Scientist: The target is the cadmium efflux system accessory-like protein from Actinomycetes: MRARDNVADASELQKHLTGDTLTVATTMLGLLADPTRLRLLAALVPTDQDVSALTTTTGAARPAVSQHLAKLRLAGLVRVRREGRRQVYALAGPHIATLITEVLHAAARHR

The starting binder is: MKISRNAPNFSFEMYPAPKDGKVYFDIKYDGKSYRLVASEDEAEDLLYVFFDIADNDTPDNRALLELLIRRFSR

Structure prediction before any mutation:
């Protein structure tokens, strides 16, 4: 009986599919579904940027960029630090960078 | 002084931060009341987002609101 291999793996996956984790995951996926927010996240993969740079890189209007960034920050997809009077945004961690990269790669395979 | 917005299924009131850097919100959502606490930096973002949620009742905004209530409730 390989109960250790099967039960442990199933238990760990089921743990992620219930409660708070599933709610957070679906909220994150909903936030990614917006083209402007996805562009912002993709722009942050190679380098941290402030709001002005993100408006230039994405072509989105500054009020919209600020609103999208607030949503992304509060949902845990980006983080912000102050450099003088500038607010510089970064992806929250390397797993977010991997997520964005893999979504774009998967979509590119389905052109 | 309070900053607030009332919408049919969601309302909030924001209170000025105490000297210790915390900002409080009272939320009414889906018939329930919540007290949220945030840092000054987070509160600025929350205020911006709460106005958007109050003005745009979408499934994505409802999901985000519920996440924020869980993260910031006291």
């Amino acid at each position: 009986m390989r109960a250790r291999d099967n039960v442990a793996d199933a238990s760990e996956l089921q743990k992620h599919l219930t409660g708070d984790t599933l709610t957070v995951a679906t909220t994150m996926l909903g936030l990614l579904a917006d083209p402007t927010r996805l562009r912002l996240l993709a722009a942050l993969v190679p380098t941290d940027q402030d709001v002005s740079a993100l408006t230039t890189t994405t072509g989105a209007a500054r009020p919209a960029v600020s609103q999208h960034l607030a949503k992304l920050r509060l949902a845990g997809l980006v983080r912000v630090r102050r450099e003088g009077r500038r607010q510089v945004y970064a992806l929250a961690g390397p797993h977010i960078a991997t997520l964005i990269t893999e979504v774009l790669h998967a979509a590119a395979r389905h052109r | 002084m309070k900053i607030s917005r009332n919408a049919p299924n969601f309302s909030f009131e924001m209170y000025p931060a105490p000297k210790d850097g915390k900002v409080y919100f009272d939320i009414k959502y889906d018939g329930k009341s919540y007290r949220l606490v945030a840092s000054e930096d987070e509160a600025e973002d929350l205020l911006y987002v709460f106005f958007d949620i109050a003005d745009n009742d979408t499934p994505d905004n409802r999901a985000l609101l519920e996440l924020l209530i869980r993260r910031f409730s006291r």

Colleague: Every structure and outcome here is computed from models of the two proteins together, and none is measured.

Scientist: In the first trial, is changing the binder's leucine 68 to methionine likely to hurt the interaction?

Colleague: No, predicted binding stays about the same, so the starting design remains the incumbent. Either side chain reaches from the binder's second helix to target Leu74, which seems to accept both hydrophobic partners. Elsewhere, binder Asp45 gains packing against target Arg73, while binder Asp41 loses its backbone hydrogen bond to that residue.

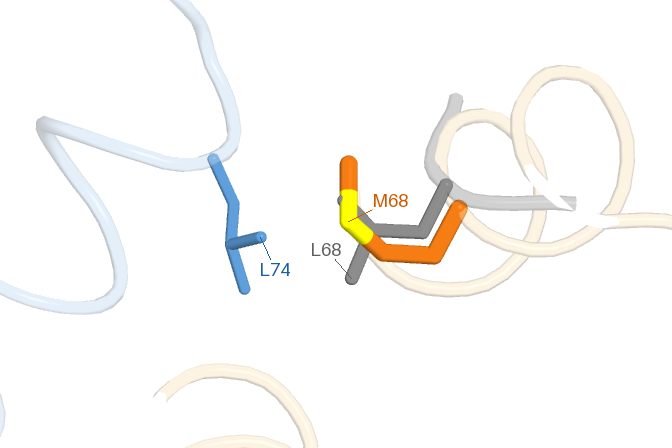
Leucine 68 to methionine beside target Leu74, with the old side chain gray, the new one orange and the target blue. Dashes in these pictures mark polar contacts in a single prediction; the text counts only contacts that most of the models share.

Scientist: What happens to affinity when we change asparagine 61 to tryptophan?

Colleague: Predicted affinity falls. Asn61, on the binder's second helix, hydrogen-bonds to target Lys71. The variant cannot be placed reliably, but a bulky ring is plausibly a poor substitute for that small polar amide.

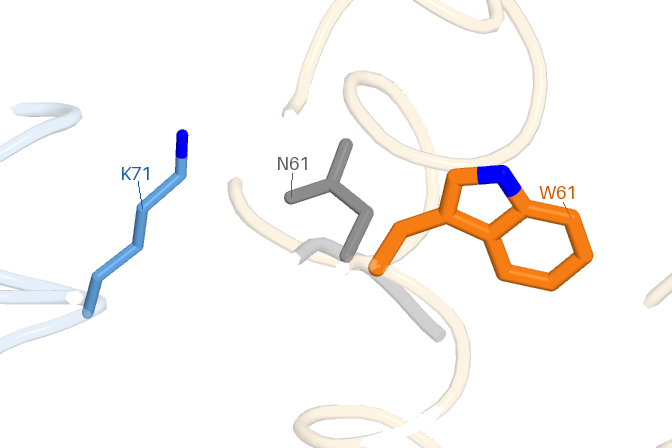
Asparagine 61 to tryptophan, with target Lys71.

Scientist: True or false: changing aspartate 60 to serine, leucine 68 to histidine and arginine 70 to methionine weakens binding.

Colleague: True, and the predicted loss is large. In the incumbent, these second-helix residues meet target Gly30, Leu74 and Asp20 respectively, the last through a salt bridge. The variant has no dependable bound structure. Polar histidine may suit Leu74 poorly, but the mutations' effects cannot be separated.

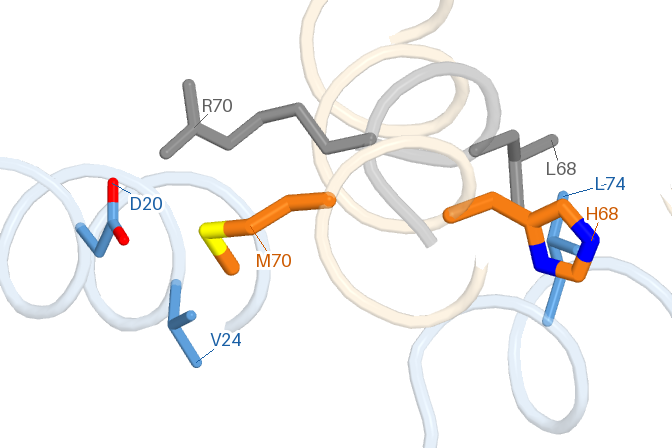
Arginine 70 to methionine and leucine 68 to histidine, with target Asp20, Val24 and Leu74.

Scientist: What would you expect from aspartate 60 to proline?

Colleague: Expect roughly unchanged binding. Proline gives up the contact with target Gly30, and binder Arg70 stops packing against target Asp20. Aspartate apparently contributes little here, though the incumbent keeps it.

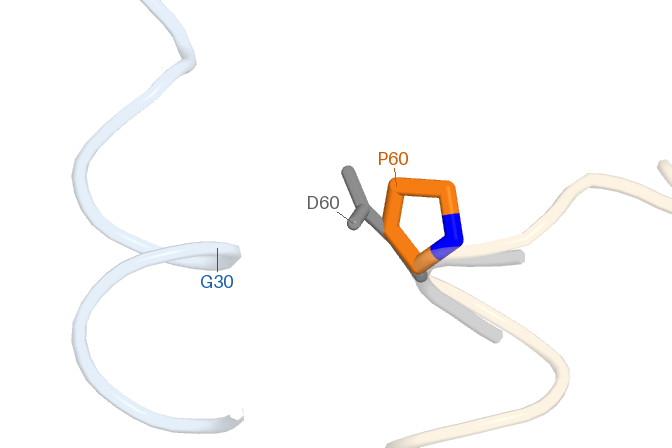
Aspartate 60 to proline, with target Gly30.

Scientist: Do glutamate 42 to glutamine, aspartate 45 to alanine and leucine 67 to isoleucine together push affinity up or down?

Colleague: Down, by prediction. On the incumbent's first helix, Glu42 only grazes the target, while Asp45 lies against target Ala70 and Leu74 and pairs with target Arg73. Binder Leu67 rests on target Val24, Thr27 and Ala75. Losing a salt bridge or reshaping that packing could matter, but no trustworthy pose shows which.

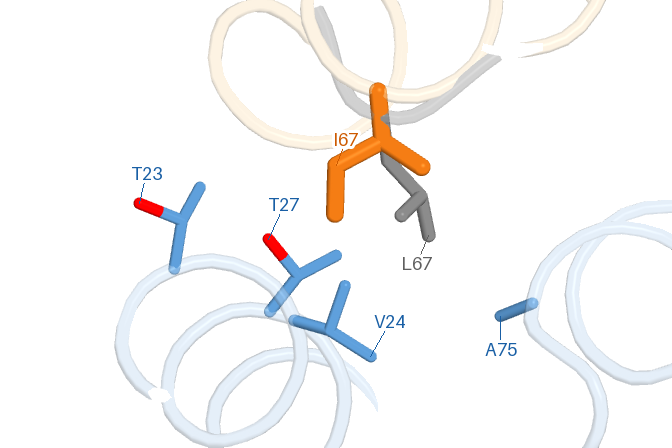
Leucine 67 to isoleucine, with target Val24, Thr27 and Ala75.

Scientist: Are aspartate 41 to glutamate, valine 49 to tryptophan and arginine 71 to methionine tolerated together?

Colleague: No, much of the predicted affinity is lost. Binder Asp41 and Arg71 make hydrogen bonds involving backbone atoms, to target Arg73 and Leu74 respectively, and binder Val49 nestles among target Ala70, Lys71 and Leu74. The variant's placement is uncertain, and this trial alone cannot assign blame.

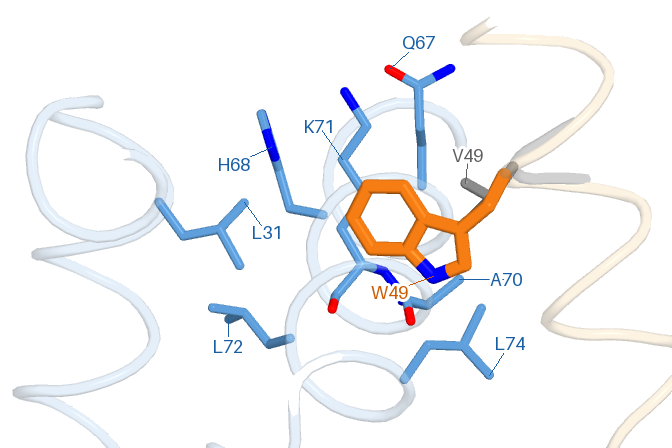
Valine 49 to tryptophan, overlaid on the incumbent's pose near target Ala70, Lys71 and Leu74.

Scientist: Is aspartate 45 to tyrosine likely to hurt?

Colleague: No, the modelled interaction is about as strong, and the incumbent stands. Tyrosine keeps the packing on target Ala70 and Leu74, leans on target Arg73 and hydrogen-bonds to target Tyr89. These contacts may offset the loss of both the salt bridge to Arg73 and binder Asp41's hydrogen bond.

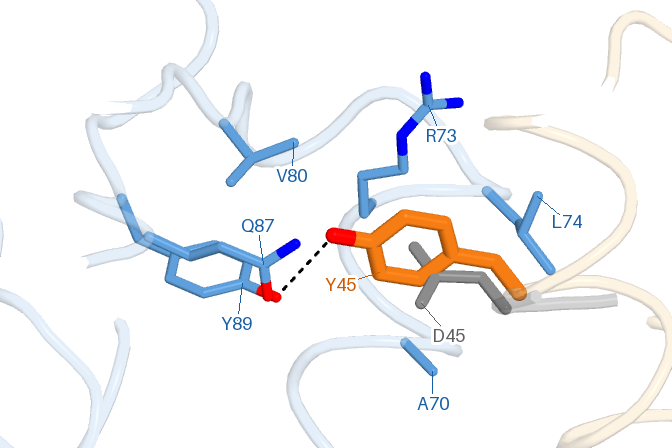
Aspartate 45 to tyrosine, with target Ala70, Arg73, Leu74 and Tyr89.

Scientist: What happens with valine 49 to tryptophan alone?

Colleague: Predicted affinity falls steeply, and no convincing complex forms in the model. Valine sits close against the target helix bearing Ala70, Lys71 and Leu74, probably leaving no room for a double ring. This mutation could by itself account for the loss in the earlier triple containing it.

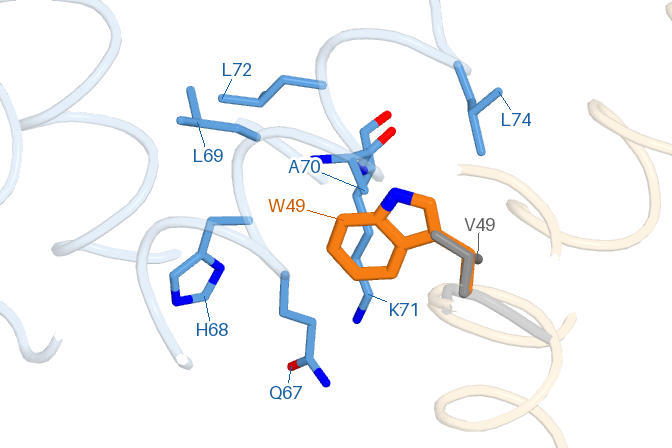
Valine 49 to tryptophan alone, overlaid on the incumbent's pose near target Ala70, Lys71 and Leu74.

Scientist: True or false: the arginine 70 to tyrosine variant binds less tightly than the incumbent.

Colleague: False; predicted binding is roughly equal, so arginine stays. Tyrosine still touches target Asp20 but cannot form a salt bridge, suggesting that this charge pair is dispensable.

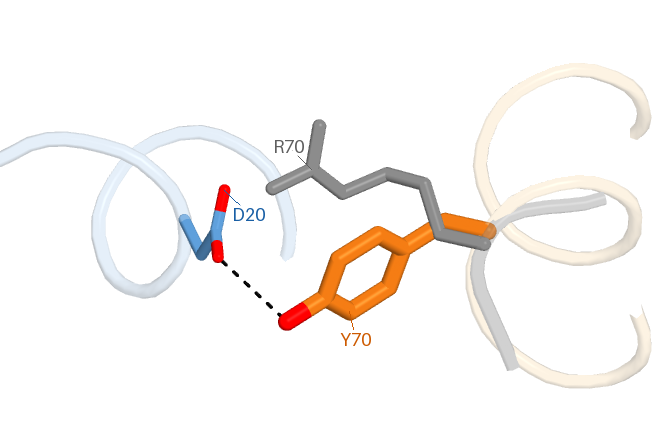
Arginine 70 to tyrosine, with target Asp20.

Scientist: What would you expect from aspartate 60 to glutamate?

Colleague: Expect much stronger binding; this becomes the incumbent. Where aspartate only rested against target Gly30, glutamate packs against target Leu31 and forms salt bridges with target Arg37 and Lys71. The charge is unchanged, so the extra methylene probably supplies the reach to those positive groups.

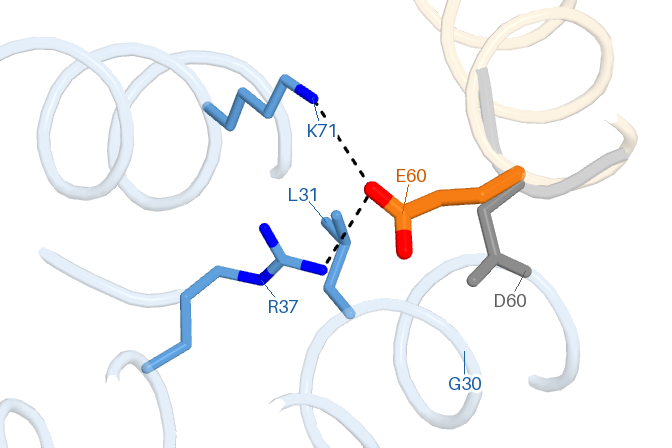
Aspartate 60 to glutamate, with target Gly30, Leu31, Arg37 and Lys71.

Scientist: Do aspartate 41 to tryptophan, leucine 46 to tryptophan and aspartate 52 to threonine push affinity up or down?

Colleague: Far down, in the prediction. Along the binder's first helix, Trp41 loses the hydrogen bond to target Arg73, Trp46 retains contact with target Leu74, and Thr52 gives up both packing on target Gln67 and a salt bridge to target Lys71. Binder Glu60 also loses its packing on target Leu31 and its bridge to Lys71. Depriving that lysine of acidic partners is a plausible cause, though no mutation is isolated.

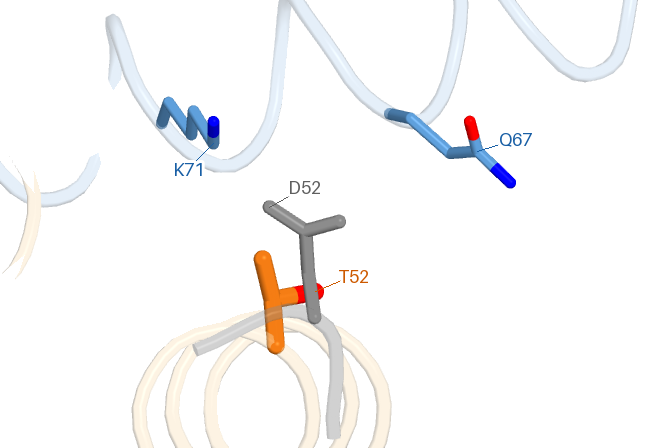
Aspartate 52 to threonine, with target Gln67 and Lys71.

Scientist: Is glutamate 60 to tyrosine tolerated?

Colleague: No, predicted affinity drops sharply, and the binder finds no reliable position. An uncharged ring cannot replace the salt bridges to target Arg37 and Lys71. Its bulk may also interfere, since proline, equally uncharged, still allowed a modelled complex.

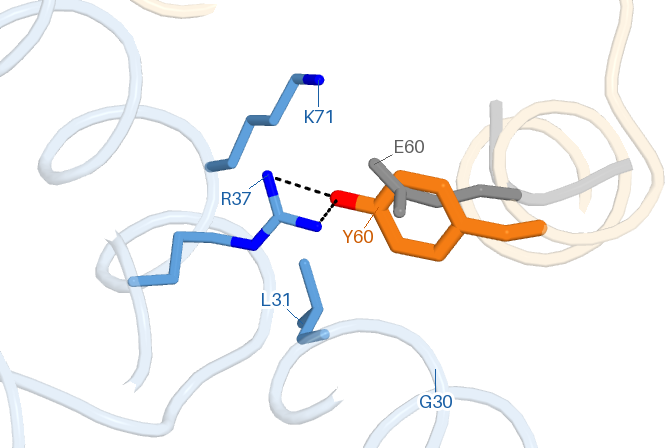
Glutamate 60 to tyrosine, with target Leu31, Arg37 and Lys71.

Scientist: Are aspartate 45 to glutamine, aspartate 52 to histidine and asparagine 61 to glutamine likely to hurt together?

Colleague: Yes, they are predicted to hurt badly. Binder Gln45 keeps its packing but trades the salt bridge with target Arg73 for a hydrogen bond. Binder His52 and Gln61 merely brush target Lys71, losing a salt bridge and a hydrogen bond, and packing shifts elsewhere. Since position 45 tolerated uncharged tyrosine, I suspect the losses around Lys71, but cannot single them out.

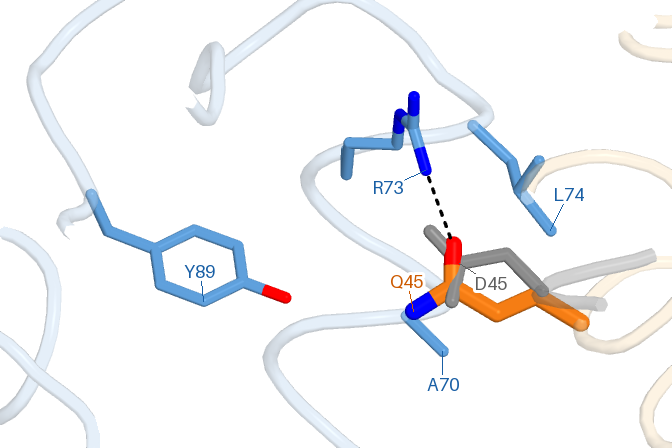
Aspartate 45 to glutamine, with target Ala70, Arg73 and Leu74.

Scientist: What happens when we change the binder's arginine 74 to valine?

Colleague: Predicted affinity holds steady, and the incumbent is unchanged. This residue ends the chain in a loop, where neither side chain makes lasting contact with the target.

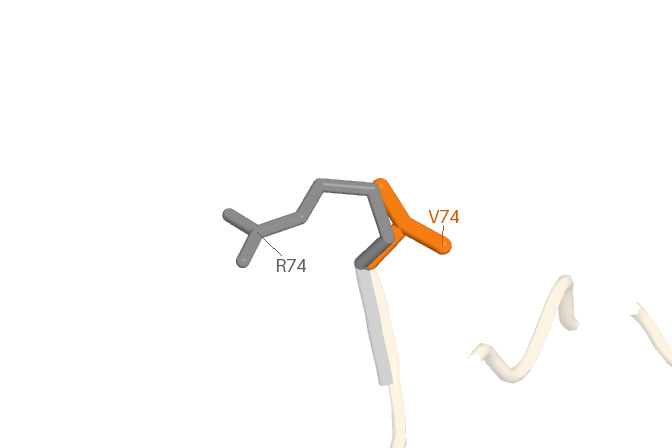
Arginine 74 to valine, with no target residue close enough to draw.

Scientist: True or false: alanine 63 to serine weakens binding.

Colleague: False; computed binding is about equal. Alanine, on the second helix, scarcely reaches target Thr27, whereas serine packs against it and adds a hydrogen bond. That bond may only repay the cost of removing water from the hydroxyls. The incumbent stays.

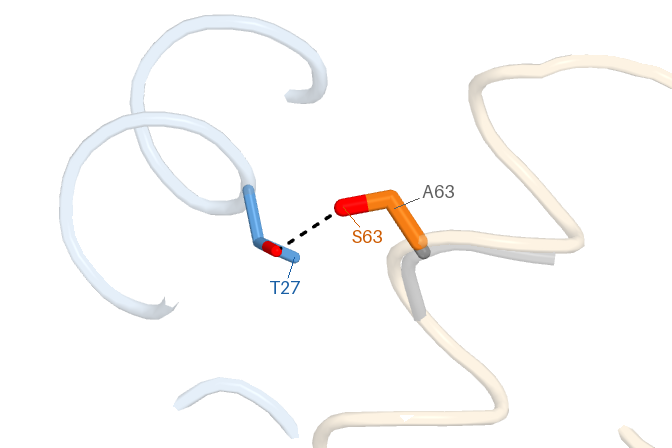
Alanine 63 to serine, with target Thr27.

Scientist: What would you expect from alanine 7 to serine?

Colleague: Expect much the same binding, so it is not adopted. Position 7 lies on the binder's first strand, and neither residue engages the target steadily.

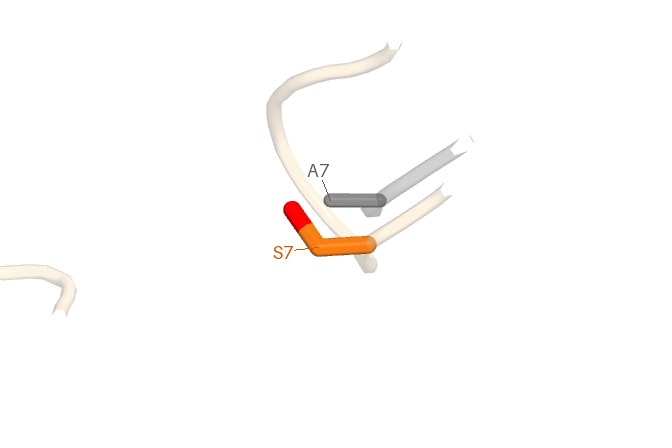
Alanine 7 to serine, with no target residue near enough to show.

Scientist: Which way do valine 49 to threonine, leucine 67 to serine and arginine 70 to histidine push affinity?

Colleague: Down, by a large predicted margin. Binder Thr49 keeps target Leu74 but loses target Ala70 and Lys71. Binder Ser67 gives up leucine's packing on target Val24 and Thr27, and binder His70 hardly reaches target Asp20. Binder Glu60 also slips from target Leu31 to Gly30 and loses its bridge to Lys71. Making two hydrophobic contacts polar probably matters, although the individual costs are unknown.

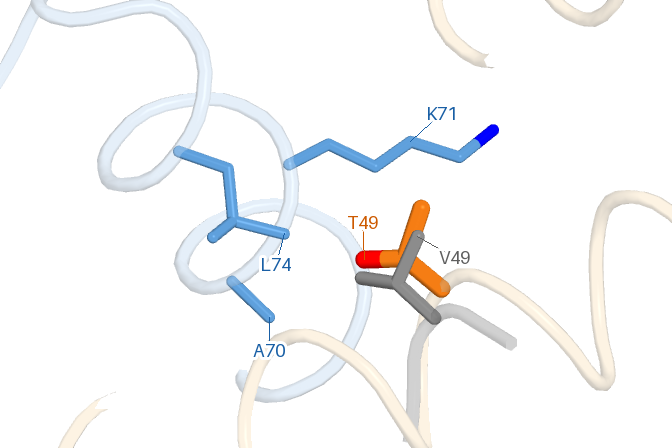
Valine 49 to threonine, with target Ala70, Lys71 and Leu74.

Scientist: Are arginine 35 to glutamate, alanine 63 to serine and arginine 74 to valine tolerated together?

Colleague: Yes, and predicted affinity even improves, so all three enter the incumbent. Binder Ser63 hydrogen-bonds to target Thr27 and binder Leu64 gains packing there, while binder Asp41 loses its backbone hydrogen bond. Position 35, on the binder's fourth strand, has no stable target contact before or after, nor does position 74. The serine and valine were each neutral alone, so the contacts do not fully explain the gain. A more negative binder might suit this site's positive residues, but Glu35 is never tried alone.

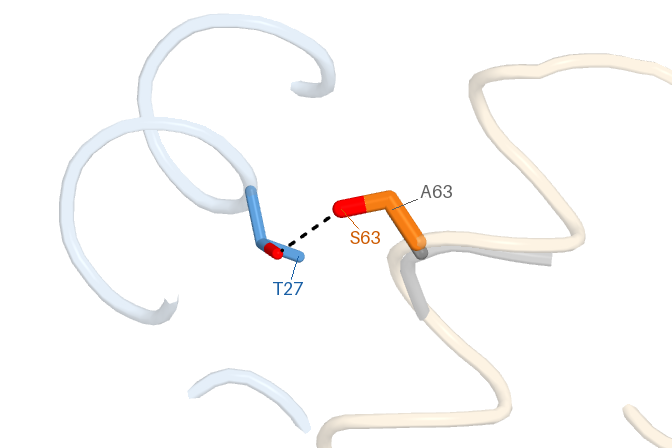
Alanine 63 to serine within the triple mutation, with target Thr27.

Scientist: Is tyrosine 48 to isoleucine likely to hurt?

Colleague: No, it is predicted to help, and it is carried forward. In the incumbent, this first-helix tyrosine only skims target Ser66 and Gln67. Isoleucine settles against target Gln67 and Ala70, suggesting that a compact hydrophobic side chain fits this surface better.

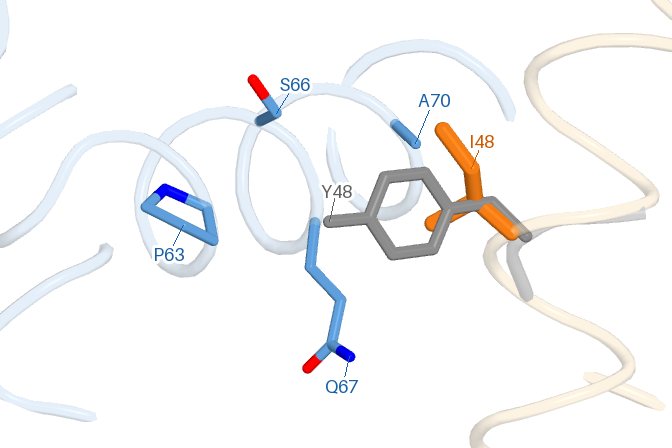
Tyrosine 48 to isoleucine, with target Ser66, Gln67 and Ala70.

Scientist: Which design ranks best overall?

Colleague: The one combining arginine 35 to glutamate, tyrosine 48 to isoleucine, aspartate 60 to glutamate, alanine 63 to serine and arginine 74 to valine. It has a confidently modelled interface and is predicted to bind far better than the start.

Its sequence is: MKISRNAPNFSFEMYPAPKDGKVYFDIKYDGKSYELVASEDEAEDLLIVFFDIADNDTPENRSLLELLIRRFSV

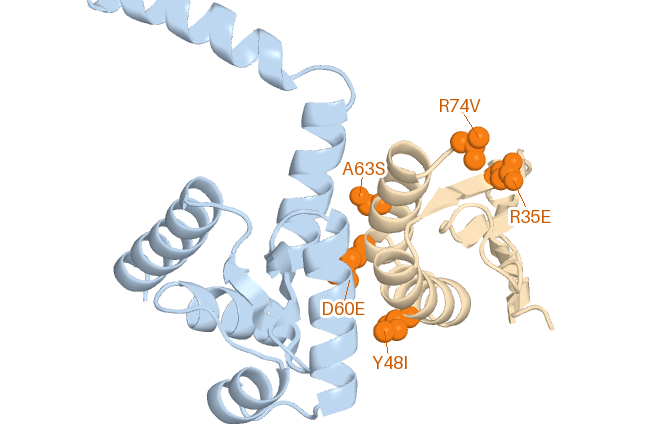
The final complex, with the target pale blue, the binder pale orange and side chains that differ from the start as orange spheres.

Scientist: What does this target want from a binder?

Colleague: The predictions favor two helices combining well-placed acids with close hydrophobic packing. The clearest preference is for glutamate at binder position 60, long enough to reach target Arg37 and Lys71, with binder Asp52 and Asn61 also engaging that lysine. Compact hydrophobic residues suit binder positions 48 and 49. Binder Leu46, Leu68 and Phe72 gather around target Leu74, and binder Leu67 covers target Val24 and Thr27.

There is some freedom: binder positions 45 and 70 accept tyrosine, and 68 accepts methionine. Binder Glu35, Ser63 and Val74 are favored as a set. The predictions argue against tryptophan at 49 or 61, tyrosine at 60, and combinations that make the hydrophobic contacts polar or strip target Lys71 of its partners.